# Editing a minibinder against an SgcJ/EcaC family oxidoreductase

The target is an SgcJ/EcaC family oxidoreductase from Myxococcaceae, possibly one domain of the full protein. The binder is a helical miniprotein of 65 residues.

Target sequence: MALAFPLPCVGCAHVDRSRDEATIREQVDAQTAAWNRQDAVAWSQDFTRDADFINIVGMLLEGHEQIESRHAAVFASIFKGSQSKVTVRRLSFTTDDVAVVDTVHEVTGFNGLPPGVQPTEPGLLRTQMRYVMKRVDGKWRIVAGQNTDVKPRP

Starting binder: MERLIRLFREYVETGDESIPDGLSEIDQDIFNDMKFYYNDFFEDDPEFFEYMEDQLPQLYDNFSR

Predicted complex (target, then binder):
């Protein structure tokens, strides 16, 4: 049994969720293409200046500059020549202007992995990424992100 | 592998970020991997070279695929 209480749409504009979702998916696709070119500038372009990112080894990157610089370092080393396949698992709008976006990243062709990280399967690194995104001028900016290593099956 | 370890020790001592001359493409890529591991996880850590000696066979194997 659930009693539904209708909430008034106070201050809401009609938001086209299909358009917002398409924009976010296009941005995810562009980020994937940037990984596959090892282009850290393009990969990080949707992060805001003050965005935070927690990587798979628990390192907190504070601000766009650190996020870009760290990804440039991995693209020049352990992920040079690697390929990523990204699947959007979940995309939910917590407000008209805020979305939580969950993706699965599957990276192959890596040269190495960070200390303490094992391939999820032979030759494959799978991670689950969560972005908090905010709408700015018809684009969605990443204000916070966390990547989580998917461990190999026991 | 011993040569790459010796060259990396020189890199650490001098701070020169350039890749040493005369390395094969694979050795250059592994040298860049060693820079990543050193700079991000093992800077000034006396265990770095033992760690890298343990990892080098896997790193070379990754390029054999």
């Amino acid at each position: 049994m659930a009693l539904a209480f209708p909430l008034p749409c106070v201050g809401c504009a009609h938001v086209d969720r299909s358009r917002d979702e398409a924009t976010i998916r296009e941005q995810v696709d562009a980020q994937t293409a940037a990984w596959n070119r090892q282009d850290a500038v393009a990969w990080s372009q949707d992060f805001t200046r003050d965005a935070d990112f927690i990587n798979i080894v628990g390192m907190l990157l504070e601000g766009h500059e650190q996020i870009e610089s760290r990804h440039a370092a991995v693209f020049a080393s352990i992920f040079k020549g690697s390929q990523s396949k990204v699947t959007v698992r979940r995309l939910s709008f917590t407000t008209d202007d805020v979305a939580v976006v969950d993706t699965v990243h599957e990276v192959t062709g890596f040269n190495g992995l960070p200390p303490g990280v094992q391939p999820t399967e032979p030759g494959l690194l799978r991670t689950q990424m969560r972005y908090v995104m905010k709408r700015v001028d018809g684009k969605w900016r990443i204000v916070a992100g966390q990547n989580t290593d998917v461990k190999p099956r026991p | 592998m011993e040569r790459l370890i010796r060259l990396f020790r020189e890199y650490v001592e001098t701070g020169d970020e350039s890749i040493p001359d005369g390395l094969s493409e694979i050795d250059q890529d592994i040298f860049n991997d060693m820079k990543f591991y050193y700079n991000d996880f093992f800077e000034d850590d006396p265990e770095f070279f033992e760690y890298m000696e343990d990892q080098l066979p896997q790193l070379y194997d990754n390029f054999s695929r």

The target's site includes a helix carrying Arg70 and Val74, the loop after it with Ser77, Ile78 and Lys80, and another loop from Gly109 to Pro115. Val57 and Met59 complete the surface.

All structures and binding effects here are computed, and none has been tested experimentally. Each variant makes one edit to the parent sequence, meaning the best design so far.

## 1. R65S

Problem: What happens when R65S shortens the binder's C-terminal residue?

Solution: Predicted binding is about the same. Arg65 only grazes the target's Gly123, and serine has no lasting contact, so there seems little to lose. The parent sequence stays.

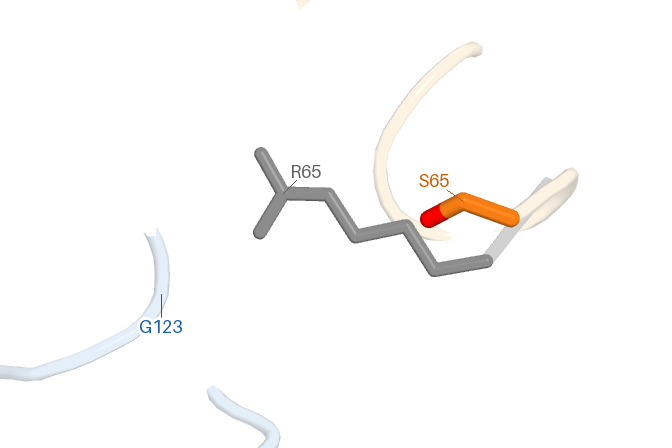
R65S near the target's Gly123, with the old side chain in gray, the new one in orange and target residues in blue. Only one of the repeated predictions is pictured each time, with dashes for its possible hydrogen bonds; the text goes by what most predictions agree on, which may be fewer bonds.

## 2. N62R

Problem: How does N62R, a longer, charged side chain in the binder's third helix, fare?

Solution: The variant ranks lower and is dropped. Asn62 rests against the target's Asn111 and hydrogen-bonds to its backbone. With arginine, the model finds no reliable placement for the binder, perhaps because the long chain cannot reproduce that close polar fit.

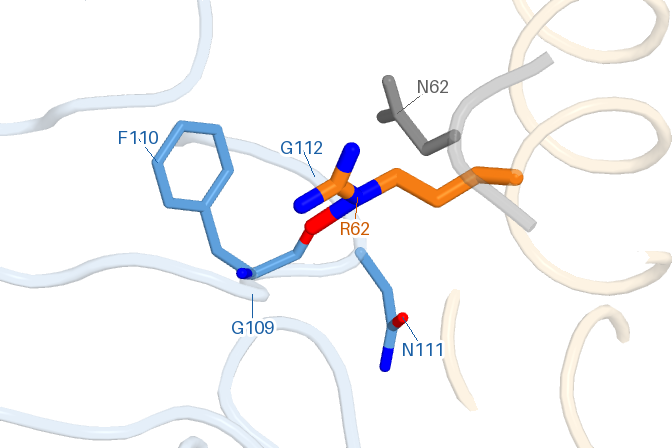
N62R beside target residues Gly109 to Gly112.

## 3. S24D

Problem: Does S24D, which adds a negative charge to a binder loop, matter?

Solution: Computed binding hardly moves. Neither serine nor aspartate keeps in contact with the target, and Ser24 stays.

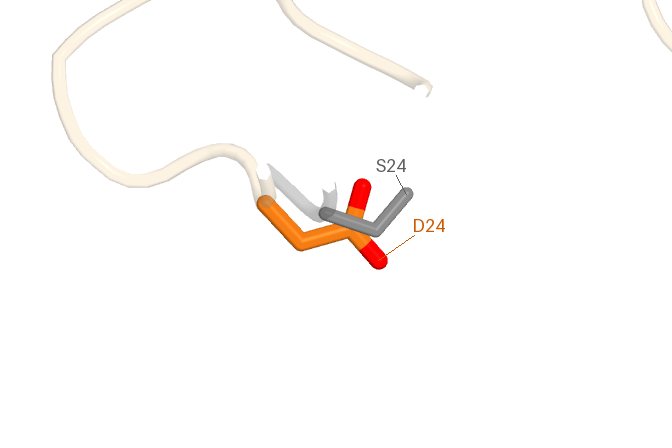
S24D, with no target residue close enough to draw.

## 4. F36Y

Problem: What comes of F36Y, which adds a hydroxyl to a ring in the binder's second helix?

Solution: Predicted affinity is higher, and this variant becomes the parent sequence. Phe36 lies against the target's Arg70, Val74, Ser77 and Ile78. Tyrosine keeps all but Arg70, while the binder's Phe41 picks up the target's Met59. The hydroxyl shows no hydrogen bond to the target, so the gain may come from a small shift in how the helix sits.

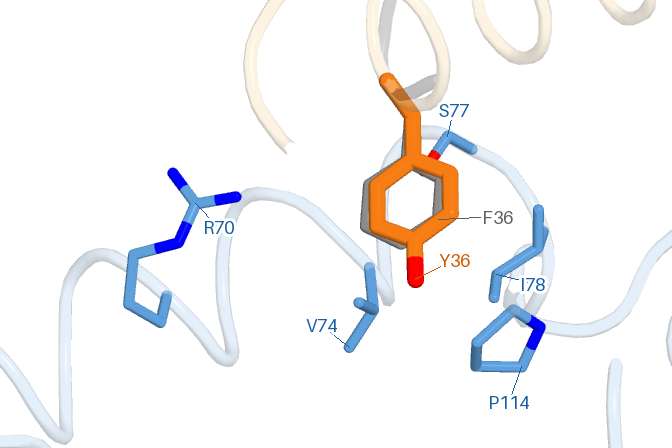
F36Y among the target's Arg70, Val74, Ser77 and Ile78.

## 5. Y11M

Problem: What does Y11M do in the binder's first helix?

Solution: The ranking is essentially unchanged. Neither the ring nor the flexible methionine engages the target steadily. Tyr11 is retained.

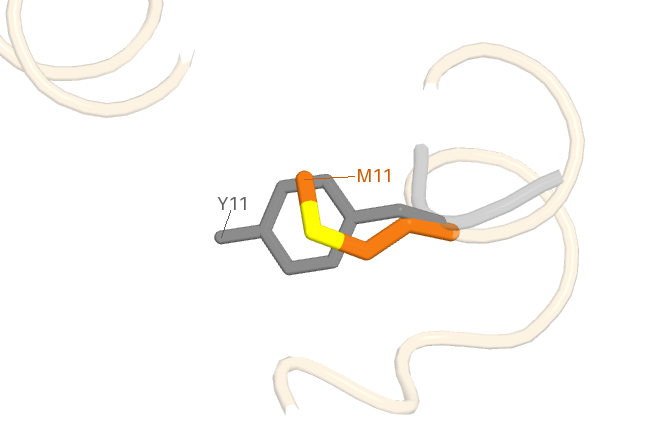
Y11M, with no target residue near enough to show.

## 6. Y51W

Problem: How does Y51W, a larger ring in the binder's third helix, compare?

Solution: Predicted affinity holds level, so Tyr51 remains. Both residues lean on the target's Pro115. Aromatic faces pair well with proline rings, and tryptophan apparently does the same job as tyrosine.

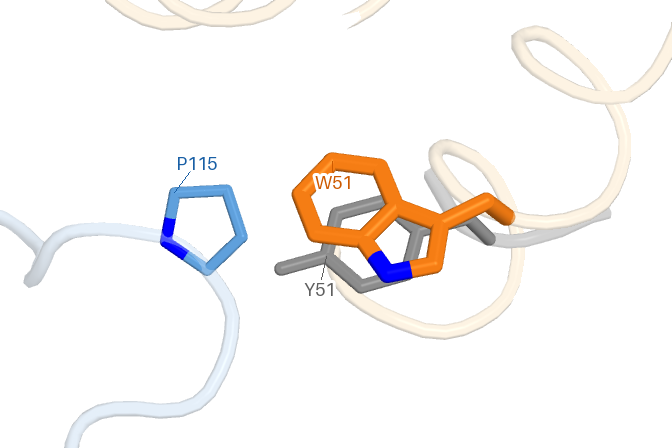
Y51W next to the target's Pro115.

## 7. D40T

Problem: What follows when D40T removes a charge from the binder's second helix?

Solution: Computed binding stays about where it was. Asp40 touches the target's Arg70 and forms a salt bridge with it. Threonine offers a hydrogen bond instead, and the binder's Phe41 loses Met59. A neutral polar partner seems sufficient for this arginine, but the parent sequence keeps Asp40.

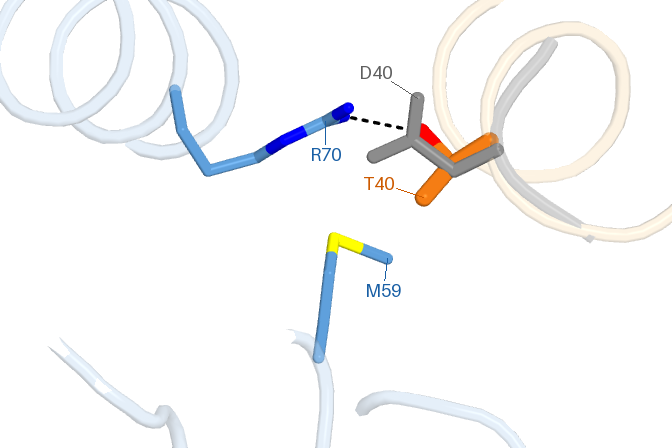
D40T with the target's Met59 and Arg70.

## 8. Y51H

Problem: What is the effect of Y51H, a smaller, more polar ring in the third helix?

Solution: Predicted binding is far weaker, and the edit is discarded. Tyrosine covers the target's Pro115, whereas the histidine variant has no dependable modeled pose. Since tryptophan is tolerated, the position probably needs a broad, largely nonpolar ring.

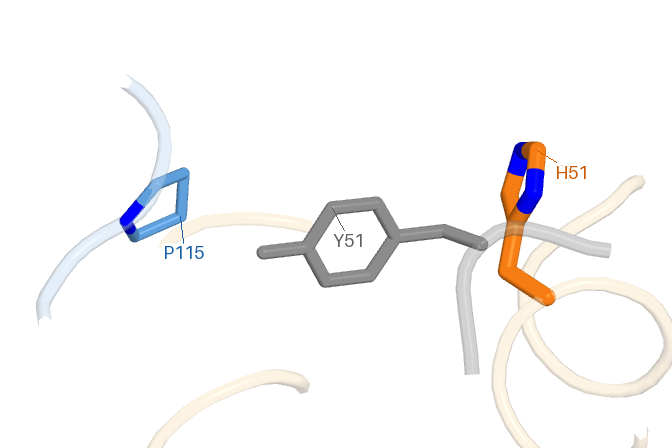
Y51H next to the target's Pro115.

## 9. Y36L

Problem: How does Y36L, an aromatic-to-aliphatic swap in the second helix, turn out?

Solution: Computed binding goes down sharply. Tyr36 spans the target's Val74, Ser77 and Ile78, and with leucine the complex can no longer be modeled with confidence. Both phenylalanine and tyrosine fit here, which suggests that a flat ring matters beyond hydrophobicity alone. Tyr36 stays.

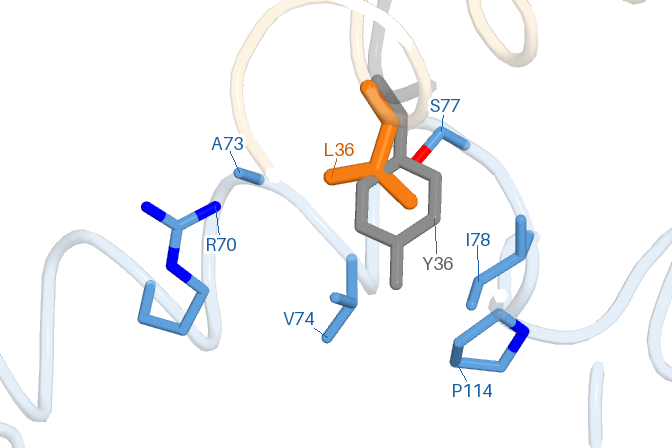
Y36L near the target's Val74, Ser77 and Ile78.

## 10. Y37R

Problem: What does Y37R, which puts a positive charge in the second helix, do?

Solution: This variant ranks far lower and is set aside. Tyr37 nestles against the target's Ile78, Leu113 and Pro115 and hydrogen-bonds to the Leu113 backbone. Arginine leaves the binding pose uncertain. It can donate hydrogen bonds, but its charge is probably a poor match for these nonpolar neighbors.

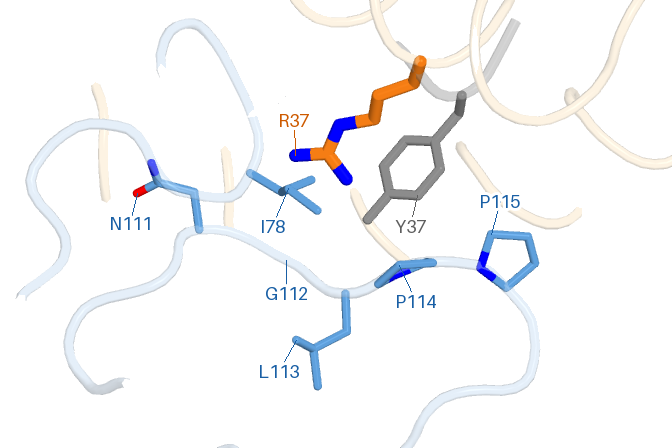
Y37R with the target's Ile78, Leu113, Pro114 and Pro115.

## 11. N62T

Problem: Where does N62T, a short, branched residue in the third helix, leave the design?

Solution: The edit is predicted to diminish binding, so Asn62 stays. Threonine still touches the target's Asn111 but lacks asparagine's hydrogen bond to that backbone. The binder's Tyr37 also stops packing against Leu113. Being polar is apparently not enough without the right reach.

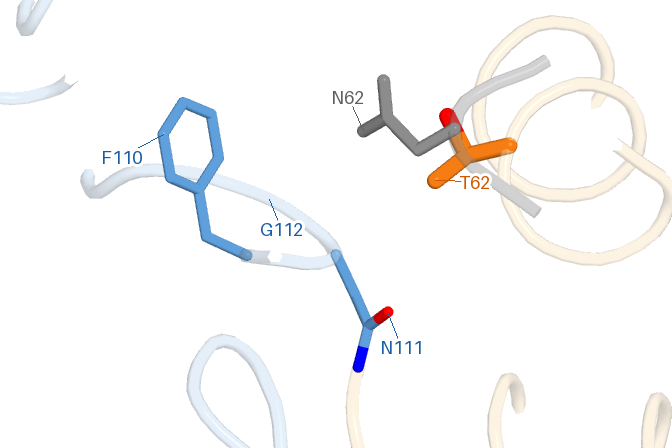
N62T beside the target's Phe110, Asn111 and Gly112.

## 12. D33S

Problem: What happens with D33S, a smaller, neutral residue in the second helix?

Solution: Computed binding goes up by a large margin, and D33S joins F36Y in the parent sequence. Asp33 presses on the target's Ile78 and hydrogen-bonds to its backbone, while serine only brushes Ser77 and Ile78. Elsewhere, the binder's Phe41 trades Met59 for Pro114, and Tyr36 loses Ser77.

Those contacts alone do not explain the gain. One possibility is that burying a carboxylate beside Ile78 costs more than the hydrogen bond repays, and that a small side chain lets the helix settle.

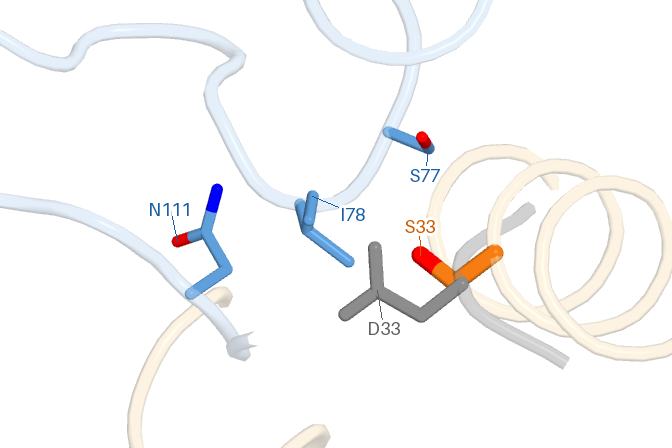
D33S near the target's Ser77, Ile78 and Asn111.

## 13. S33I

Problem: How does S33I, a bulkier, hydrophobic residue at the same position, compare?

Solution: Predicted affinity is much lower, and Ser33 is kept. Where serine makes only glancing contact, isoleucine packs against the target's Ser77, Ile78 and Asn111. However, the binder's Asp29 stops packing against Lys80, and its Arg65 loses a hydrogen bond that the current parent sequence makes to the Phe110 backbone. The added bulk may wedge the partners apart.

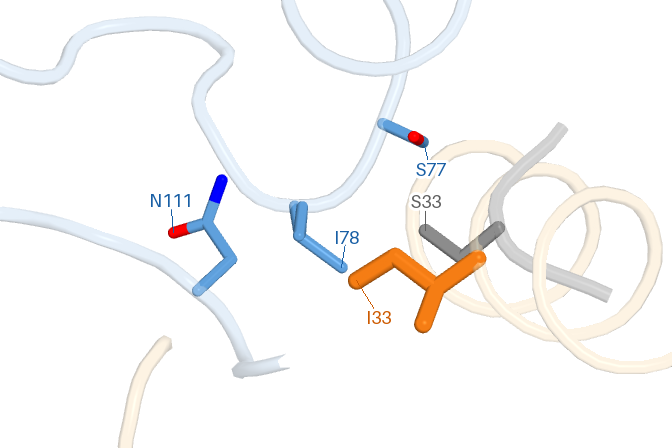
S33I near the target's Ser77, Ile78 and Asn111.

## 14. N62Q

Problem: What results from N62Q, which lengthens a third-helix amide by one carbon?

Solution: Predicted binding is weaker, and the parent sequence stands. Glutamine keeps contact with the target's Asn111 but misses the backbone hydrogen bond, and the bond from the binder's Arg65 to Phe110 goes too. Together with arginine and threonine, this suggests that asparagine has the particular length and shape this loop accepts.

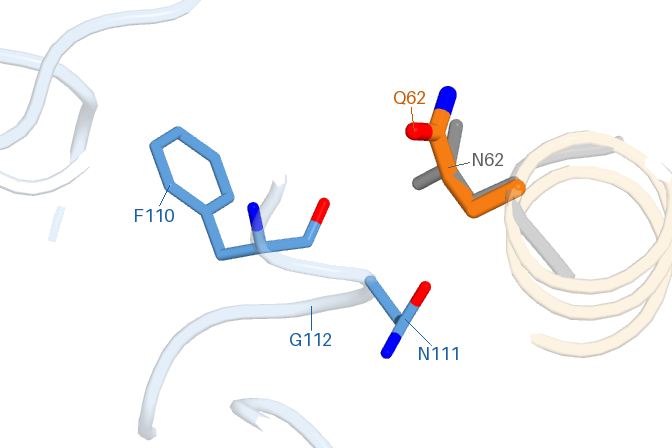
N62Q beside the target's Phe110, Asn111 and Gly112.

## 15. Y37R

Problem: How does Y37R fare now that the parent sequence carries Ser33?

Solution: Computed binding again falls steeply, so Tyr37 remains. Here tyrosine sits against the target's Ile78 and Pro115 and still bonds to the Leu113 backbone. Arginine once more yields no trustworthy pose, suggesting the same mismatch in both backgrounds.

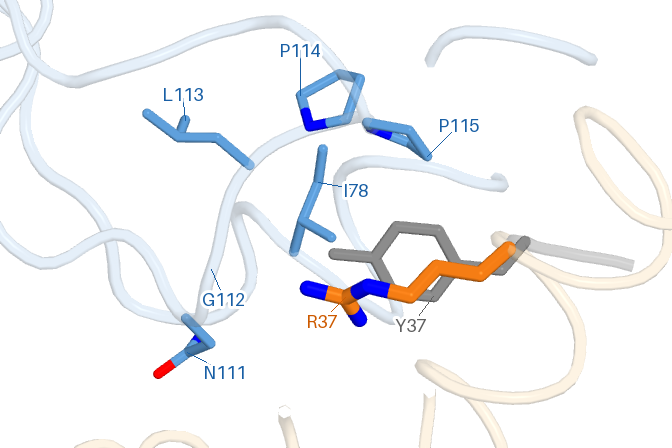
Y37R in the Ser33 background, with the target's Ile78, Leu113 and Pro115.

## 16. D61K

Problem: What does D61K, a charge reversal in the binder's third helix, do?

Solution: The edit is predicted to boost binding and is carried forward. Neither aspartate nor lysine makes a persistent target contact, so the interface offers no direct explanation. Lysine might ease charge repulsion within this very acidic binder, though that is conjecture.

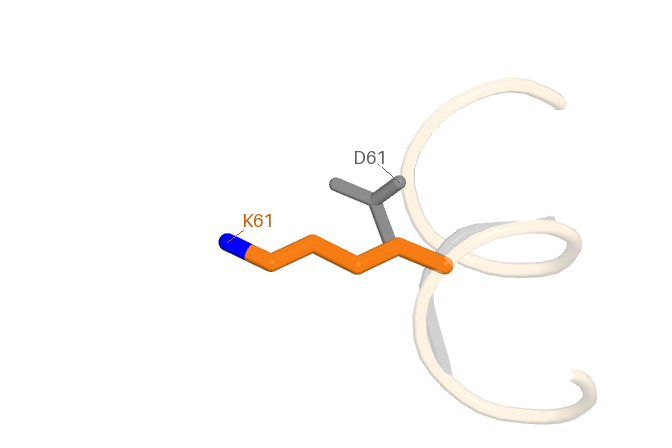
D61K, with no target residue close enough to draw.

## The resulting design

The best design combines D33S, F36Y and D61K. It ranks far higher than the start, and its interface is modeled with confidence.

Final binder: MERLIRLFREYVETGDESIPDGLSEIDQDIFNSMKYYYNDFFEDDPEFFEYMEDQLPQLYKNFSR

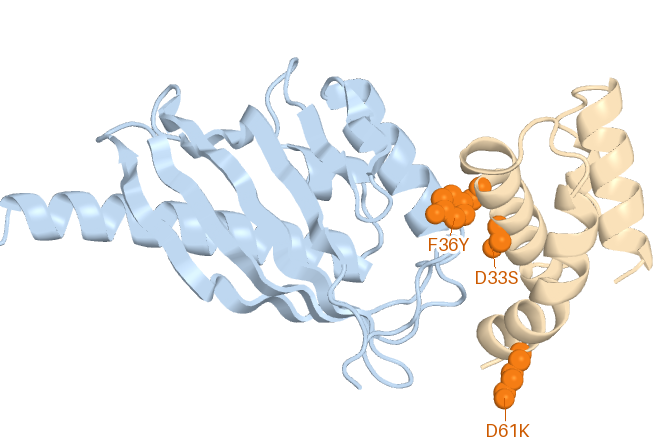
The whole final complex, with the target in pale blue, the binder in pale orange and the side chains of D33S, F36Y and D61K as orange spheres.

## What this target wants from a binder

The predictions favor aromatic rings on the target's nonpolar patches. The binder's Tyr36 covers Val74 and Ile78, Tyr37 links Ile78 and Pro115 while bonding to the Leu113 backbone, and tyrosine or tryptophan at 51 meets Pro115. The binder's Phe41, against Val57 and Pro115, and Phe63, against Ser77 and Asn111, fit this pattern but are never varied.

Among the binder's polar positions, the models prefer asparagine at 62 for the target's Asn111 backbone and a small, neutral serine at 33 beside Ile78. Aspartate or threonine at 40 can partner the target's Arg70. The binder's unedited Asp29 forms a salt bridge with Lys80, and its Arg65 ends up bonded to the Gly109 and Phe110 backbone, a role that the early serine swap does not test. Lysine is favored at 61 despite having no steady contact.

The predictions argue most strongly against isoleucine or aspartate at binder position 33, leucine at 36, arginine at 37 and histidine at 51. They also disfavor arginine, threonine and glutamine at 62.